# Side-chain swaps in a minibinder against a DUF2695 protein

The target is a DUF2695 domain-containing protein from Bacillota, possibly represented here by a single domain. Its binding site combines a leucine- and lysine-rich N-terminal helix with later helices and loops, where hydrophobic side chains lie among acidic ones.

Target sequence: MSELSKEEKKALLKKWKAAQNKKYILSKTKVRSLFRYLEAQLLKTACDNTLHFTEQWLENNLPPEKIESVIAEIREMGGYCDCEVLLNCYEKYDIETC

Starting binder sequence: SREELKSLLERMINAPLTPEQMLEAMKRLYELLKERGFSQQMLDKVRENIILLQEVAGEDDESEEFVKFKADVMRRSRRIAFIAYIQLDHQ

Backbone model:
Amino acid sequence: MSELSKEEKKALLKKWKAAQNKKYILSKTKVRSLFRYLEAQLLKTACDNTLHFTEQWLENNLPPEKIESVIAEIREMGGYCDCEVLLNCYEKYDIETC
Amino acid sequence: SREELKSLLERMINAPLTPEQMLEAMKRLYELLKERGFSQQMLDKVRENIILLQEVAGEDDESEEFVKFKADVMRRSRRIAFIAYIQLDHQ
Repeated sequence: MSELSKEEKKALLKKWKAAQNKKYILSKTKVRSLFRYLEAQLLKTACDNTLHFTEQWLENNLPPEKIESVIAEIREMGGYCDCEVLLNCYEKYDIETC
Repeated sequence: SREELKSLLERMINAPLTPEQMLEAMKRLYELLKERGFSQQMLDKVRENIILLQEVAGEDDESEEFVKFKADVMRRSRRIAFIAYIQLDHQ
């Protein structure tokens, strides 16, 4: 891995700052709850390459009319299965969970 | 080996690593994941996170913005390690 130039490092910080201000349908509190749920379920049951646990959480935590819109946002971020939600959507939602 | 990879991941997830320690761990993780044939998506995510860790490791900037950025990079690192751990556990 090569070291980043000064300009590349500045661009990364600027991109990170811009991401902090994006707004999504799910509040940060709800995103944290979703991610904790996925982590717990995926430790017990392997991902089946679908949004199985994500959809389960959504049905139990959101009004029905918002569910498809949230799924669309998740897919836009690269989340097509429960593992991908954790792997790809984390940086977009910018949550502060461990 | 599988045991080395598992031990590394558990340390990355559970131990209070410094950014410098996390950077070195993430570099080793990349090589171990590559050897075991993990997906290119996972390898790319690890590589991207090494770049972020290089930005924050060894920097003395104590501004609140930079401290928050560093904390965010460390959280991302632990998330990546957790996903790799899940994938290893299910192999």

The 91-residue minibinder meets this site mainly through helices 3 and 4. All structures and effects on binding come from computation, and none has been measured. Each mutant is made from and compared with the template, the best design so far.

## 1. M42I

With M42I, the modelled interaction stays about the same, and the template is kept. Met42 in binder helix 3 rests against target Leu87, whereas isoleucine finds no consistent partner. That contact therefore appears dispensable.

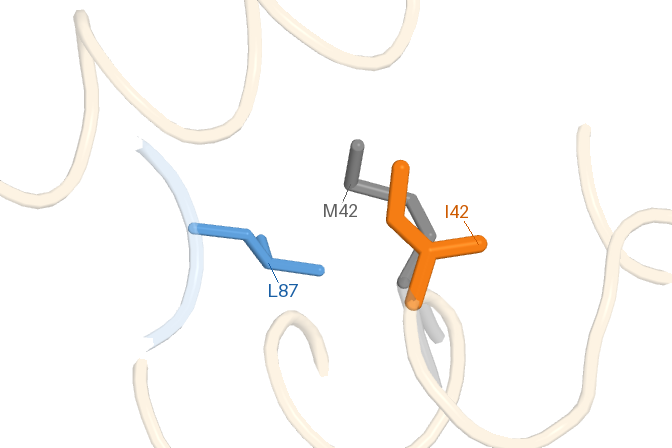
The M42I swap beside target Leu87, with the old side chain gray, the new one orange and the target residue blue. These views use one predicted model apiece and draw its polar contacts as dashes; the description keeps to bonds found in a majority of the models.

## 2. K45N

K45N weakens the modelled interaction and is dropped. Lys45 in binder helix 3 lies against target Leu87 and forms a salt bridge with target Glu91. The mutant cannot be placed reliably on the target, so its contacts are unknown, but a short, neutral asparagine probably cannot fill both roles.

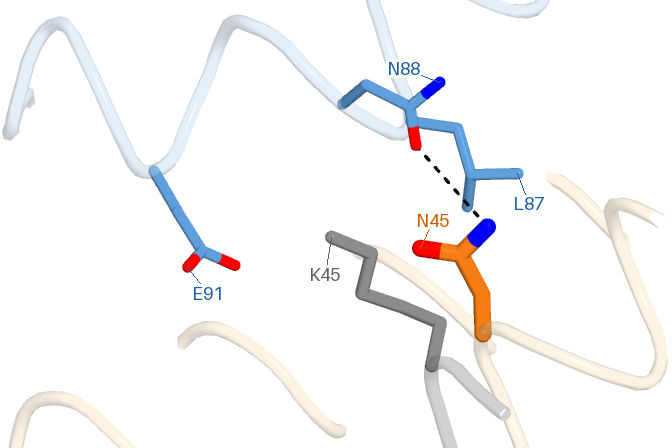
K45N with target Leu87, Asn88 and Glu91.

## 3. Q41F and H90Y

The modelled interaction gets weaker with Q41F and H90Y, and neither is kept. In the template, binder Gln41 in helix 3 touches target Leu87 and hydrogen-bonds to Asn88, while binder His90 in helix 4 meets target Ala46. A phenylalanine side chain cannot make that hydrogen bond, but the mutant's binding geometry is uncertain, and the two effects cannot be separated.

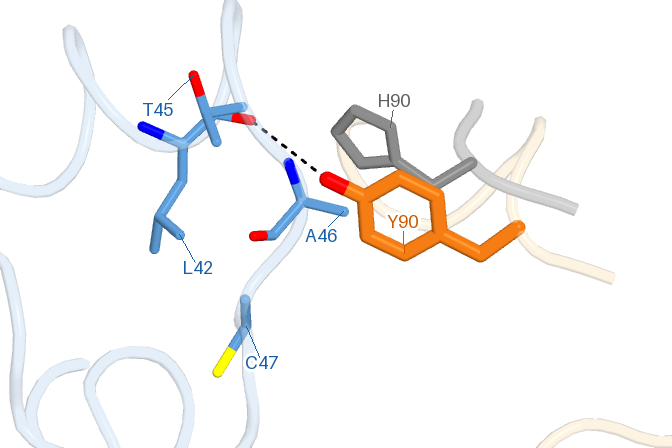
H90Y with target Leu42, Thr45, Ala46 and Cys47.

## 4. R79M

R79M strengthens the modelled interaction, and this mutant becomes the template. Arg79 in binder helix 4 pairs with target Glu39 and touches Tyr90. Methionine gives up the salt bridge, keeps target Tyr90 and adds Leu86, suggesting that a flexible nonpolar chain suits this patch better than a charge. Elsewhere, binder Glu55 settles against target Leu4 and Leu12 as binder Ile51 leaves Leu4.

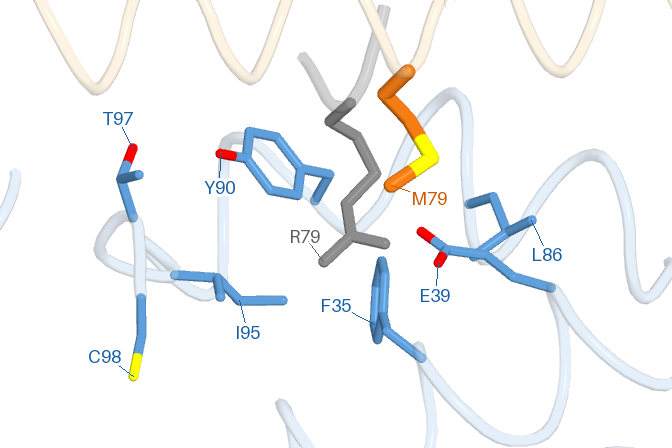
R79M among target residues including Phe35, Glu39, Leu86 and Tyr90.

## 5. E55A

E55A makes the modelled interaction much stronger and is carried forward. Glu55 in binder helix 3 holds a charged side chain against target Leu4 and Leu12, which alanine only grazes. Binder Ile51 and Gln54 now both reach target Leu4. Removing the carboxylate probably avoids the cost of stripping water from it and lets its neighbours approach.

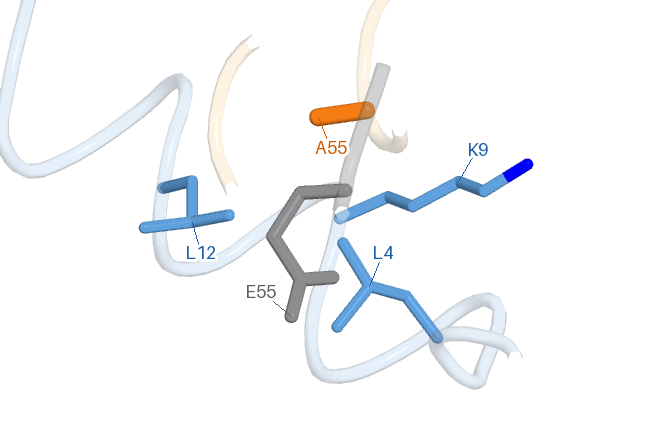
E55A with target Leu4, Lys9 and Leu12.

## 6. K27R and Q41Y

Together, K27R and Q41Y weaken the modelled interaction, so the template stands. Binder position 27, in helix 2, hardly reaches the target with either side chain. Binder Tyr41 preserves glutamine's contacts with target Leu87 and Asn88, but binder Met42 and Lys45 lose Leu87, and the Lys45 salt bridge to target Glu91 breaks. The ring may displace its neighbours, although neither swap is tested alone.

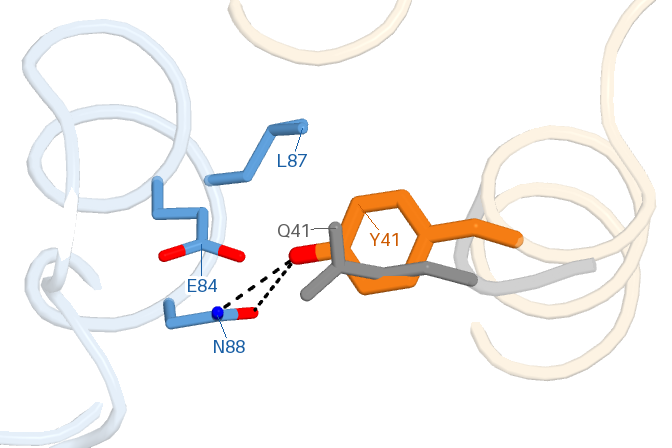
Q41Y with target Glu84, Leu87 and Asn88.

## 7. E65D and D72S

The modelled interaction becomes much stronger with E65D and D72S, and both helix 4 swaps enter the template. Binder Asp65 retains the salt bridge to target Lys17 but loses Leu13. Binder Ser72 keeps aspartate's packing and hydrogen bond with target Trp16, and it hydrogen-bonds to target Asp94 where two negative charges previously sat close together. Relief of that repulsion is a plausible explanation, though the gain belongs to the pair.

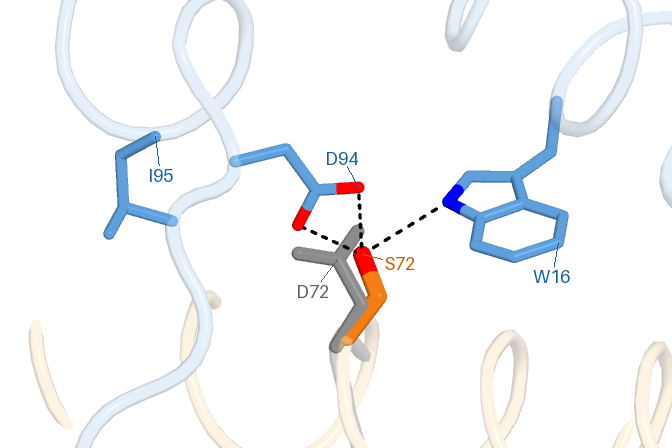
D72S with target Trp16, Asp94 and Ile95.

## 8. Q41L and M79W

Combining Q41L with M79W leaves the modelled interaction much weaker, and both are discarded. Binder Leu41 still touches target Leu87 but cannot hydrogen-bond to Asn88. Binder Trp79 retains target Leu86 and Tyr90 and loses Glu39, while binder Phe82 comes away from Leu86. The missing hydrogen bond, crowding by the indole, or both could be responsible.

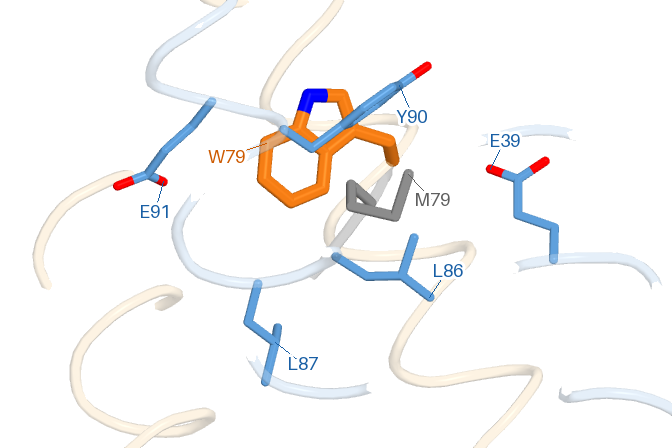
M79W with target Glu39, Leu86, Leu87, Tyr90 and Glu91.

## 9. H90F

H90F has little effect on the modelled interaction and is not adopted. Binder His90 touches target Ala46 and hydrogen-bonds to the backbone of Leu42. Phenylalanine instead lies against target Leu43, Thr45 and Ala46, so broader packing may offset the lost bond.

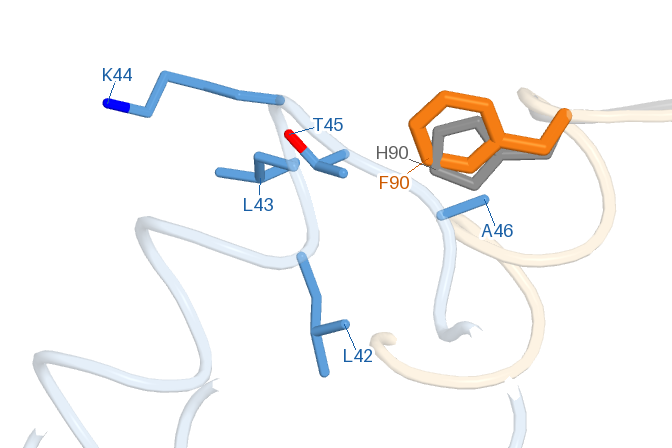
H90F beside target residues Leu42 through Ala46.

## 10. L52W and R75W

A weaker modelled interaction follows from L52W and R75W, leaving the template in place. Binder Leu52 in helix 3 only brushes target Leu12, whereas tryptophan reaches Leu12, Lys15 and Trp16. In helix 4, binder Trp75 adds packing against target Phe35 and Ile95 but forfeits arginine's salt bridge to Asp94 and hydrogen bond to the Ile95 backbone. Binder Lys45 also loses its hydrogen bond to target Asn88. The added bulk apparently fails to repay these polar losses.

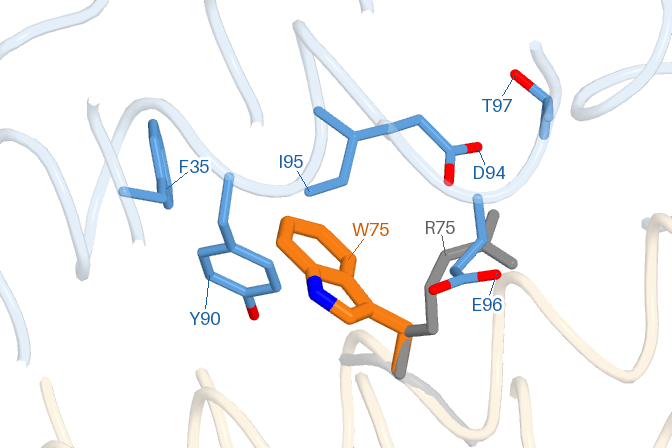
R75W among target residues including Phe35, Tyr90, Asp94 and Ile95.

## 11. E59Y

The modelled interaction is essentially unchanged by E59Y, which is set aside. Glu59, in a binder loop, forms a salt bridge with target Lys9, while tyrosine makes no lasting contact. The bridge seems to contribute little, as is common for charge pairs exposed to water.

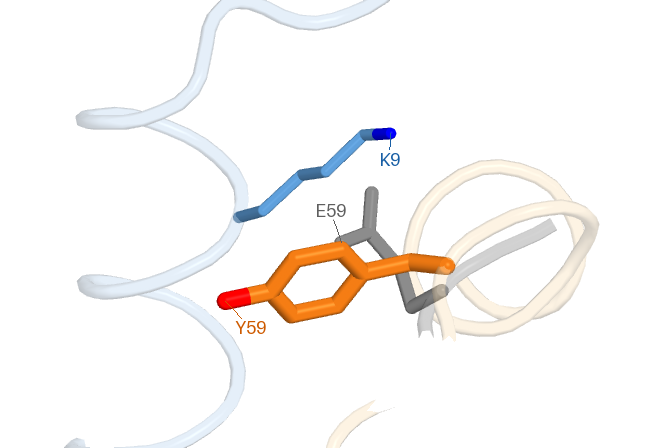
E59Y with target Lys9.

## 12. F69L

F69L gives a weaker modelled interaction and is not retained. Phe69 in binder helix 4 spans target Leu12, Leu13 and Trp16, but leucine reaches only the last two. Binder Gln54 and Ala55 also lose their contacts with target Leu4 and Lys9. Hydrophobicity alone seems insufficient here, perhaps because a flat ring fits the surface better.

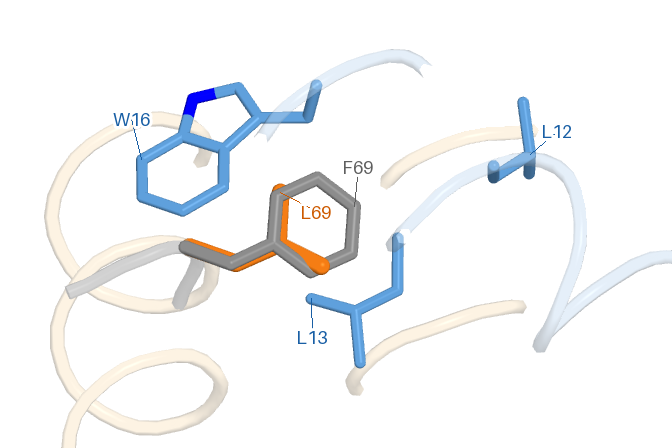
F69L with target Leu12, Leu13 and Trp16.

## 13. R47E and I51M

With R47E and I51M, both in helix 3, the modelled interaction holds roughly level and the template remains. Binder Glu47 loses arginine's contact with target Met1, while binder Met51 touches target Leu4 as isoleucine does. Both positions appear tolerant, unless opposing effects cancel.

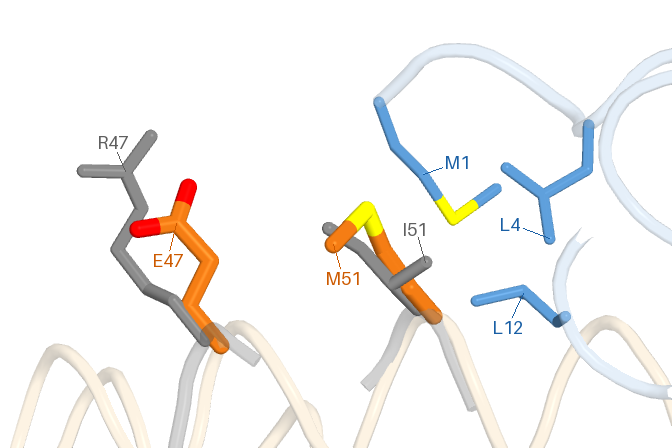
R47E and I51M with target Met1, Leu4 and Leu12.

## 14. Q41R and M79R

Q41R and M79R sharply weaken the modelled interaction and are rejected. Binder Arg41 abandons target Leu87 and Asn88 for a salt bridge with Glu84. Binder Arg79 regains its bridge to target Glu39 while still lying against Leu86 and Tyr90. Reversing the favorable R79M swap probably explains part of the decline, and the new charge pairs do not compensate.

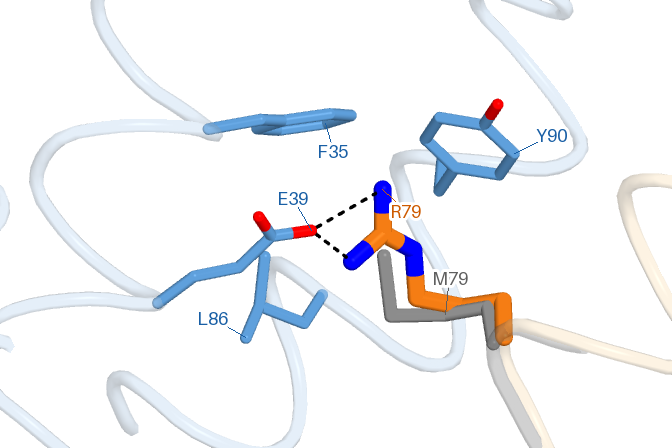
M79R with target Phe35, Glu39, Leu86 and Tyr90.

## 15. F66S

F66S makes no appreciable difference to the modelled interaction, so the template is unchanged. At this position in binder helix 4, both phenylalanine and serine merely skim target Leu13. The ring presumably matters little because it lies at the edge of the interface.

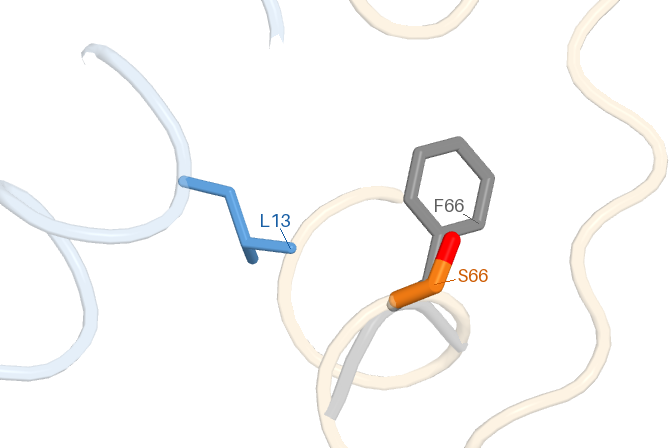
F66S with target Leu13.

## 16. F69T

The modelled interaction gets much weaker with F69T, and the swap is discarded. Binder Thr69 keeps target Leu13 and gains a hydrogen bond to Lys17, but loses Leu12 and Trp16. Farther away, binder Lys45 loses its hydrogen bond to target Asn88. A small polar side chain probably covers this hydrophobic patch even less well than leucine.

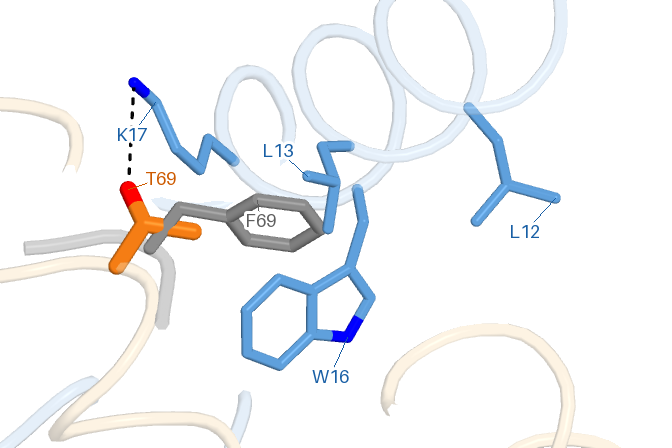
F69T with target Leu12, Leu13, Trp16 and Lys17.

## 17. I51M and F69Y

I51M and F69Y leave the modelled interaction about as strong as before and are not carried forward. Binder Met51 keeps target Leu4 and adds Leu12, while binder Tyr69 loses Leu12 but retains Leu13 and Trp16. Leucine at position 69 has the same partners as tyrosine yet fares worse. This points to the aromatic ring as the useful feature, although Met51 may also compensate.

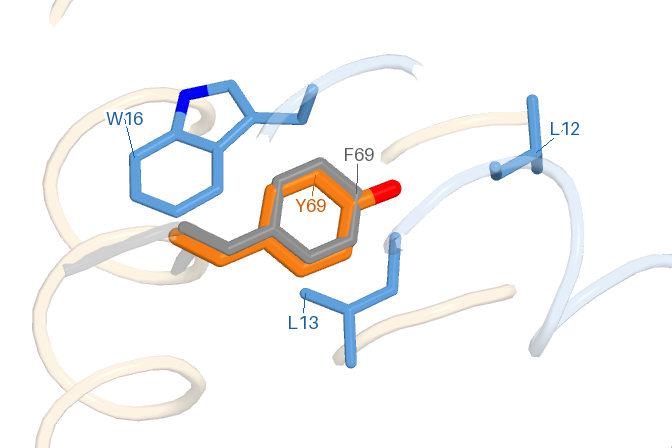
F69Y with target Leu12, Leu13 and Trp16.

## 18. I51M and S72K

Pairing I51M with S72K weakens the modelled interaction, and the template stays. Binder Met51 maintains the contact with target Leu4. Binder Lys72 touches target Trp16 and Asp94 but loses serine's hydrogen bonds to both and forms no salt bridge. Because I51M also appears in two neutral mutants, S72K is the likelier cause.

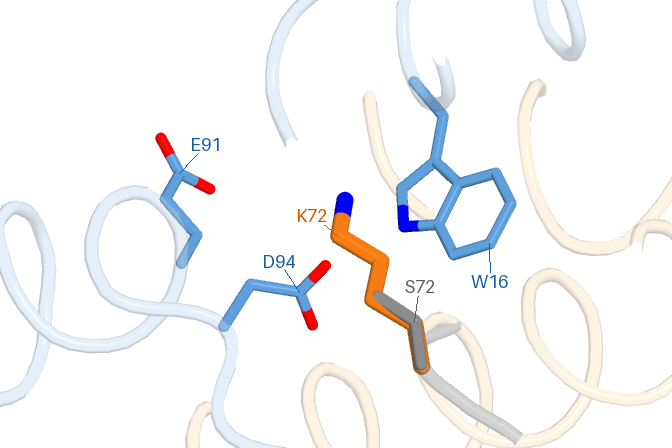
S72K with target Trp16, Glu91 and Asp94.

## The best design and what the target favors

The best design is mutant 7, which carries E55A, E65D, D72S and R79M. Its modelled interaction is much stronger than that of the starting binder, and its interface is predicted with confidence.

Final binder sequence: SREELKSLLERMINAPLTPEQMLEAMKRLYELLKERGFSQQMLDKVRENIILLQAVAGEDDESEDFVKFKASVMRRSRMIAFIAYIQLDHQ

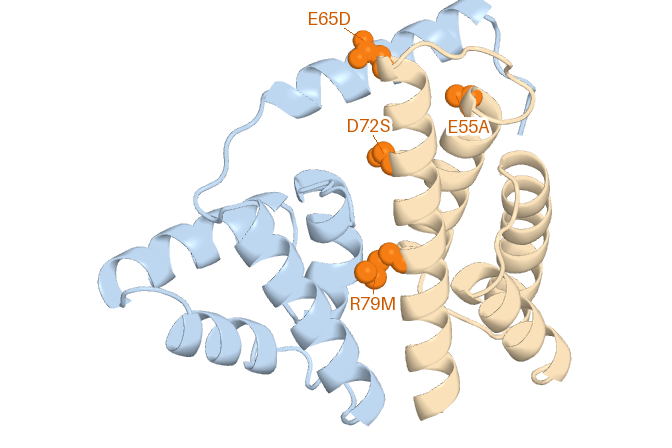
The final complex, with the target pale blue, the binder pale orange and the side chains that differ from the start as orange spheres.

On binder helix 4, the predictions favor an aromatic ring at position 69 against target Leu13 and Trp16, and a flexible nonpolar chain at 79 against target Leu86 and Tyr90. Paired swaps suggest, less firmly, a small neutral hydrogen-bonding residue at 72 and arginine at 75, both facing target Asp94, with aspartate at 65 opposite target Lys17. Binder Phe82, Ile83 and Ile86 extend the hydrophobic contact but are never varied.

On binder helix 3, the predictions favor a small uncharged residue at 55 and lysine at 45, the latter reaching target Leu87, Asn88 and Glu91. Glutamine is the safest choice at 41, since every mutant replacing it fares worse, though always with a second swap. Binder positions 42, 47, 51, 59, 66 and 90 each tolerate at least one substitution.

The predictions disfavor charges against the target's leucines at binder positions 55 and 79, loss of the ring at 69 and, more tentatively, either charge at 72. They also caution against trading established hydrogen bonds near target Asn88 and Asp94 for extra bulk or new salt bridges.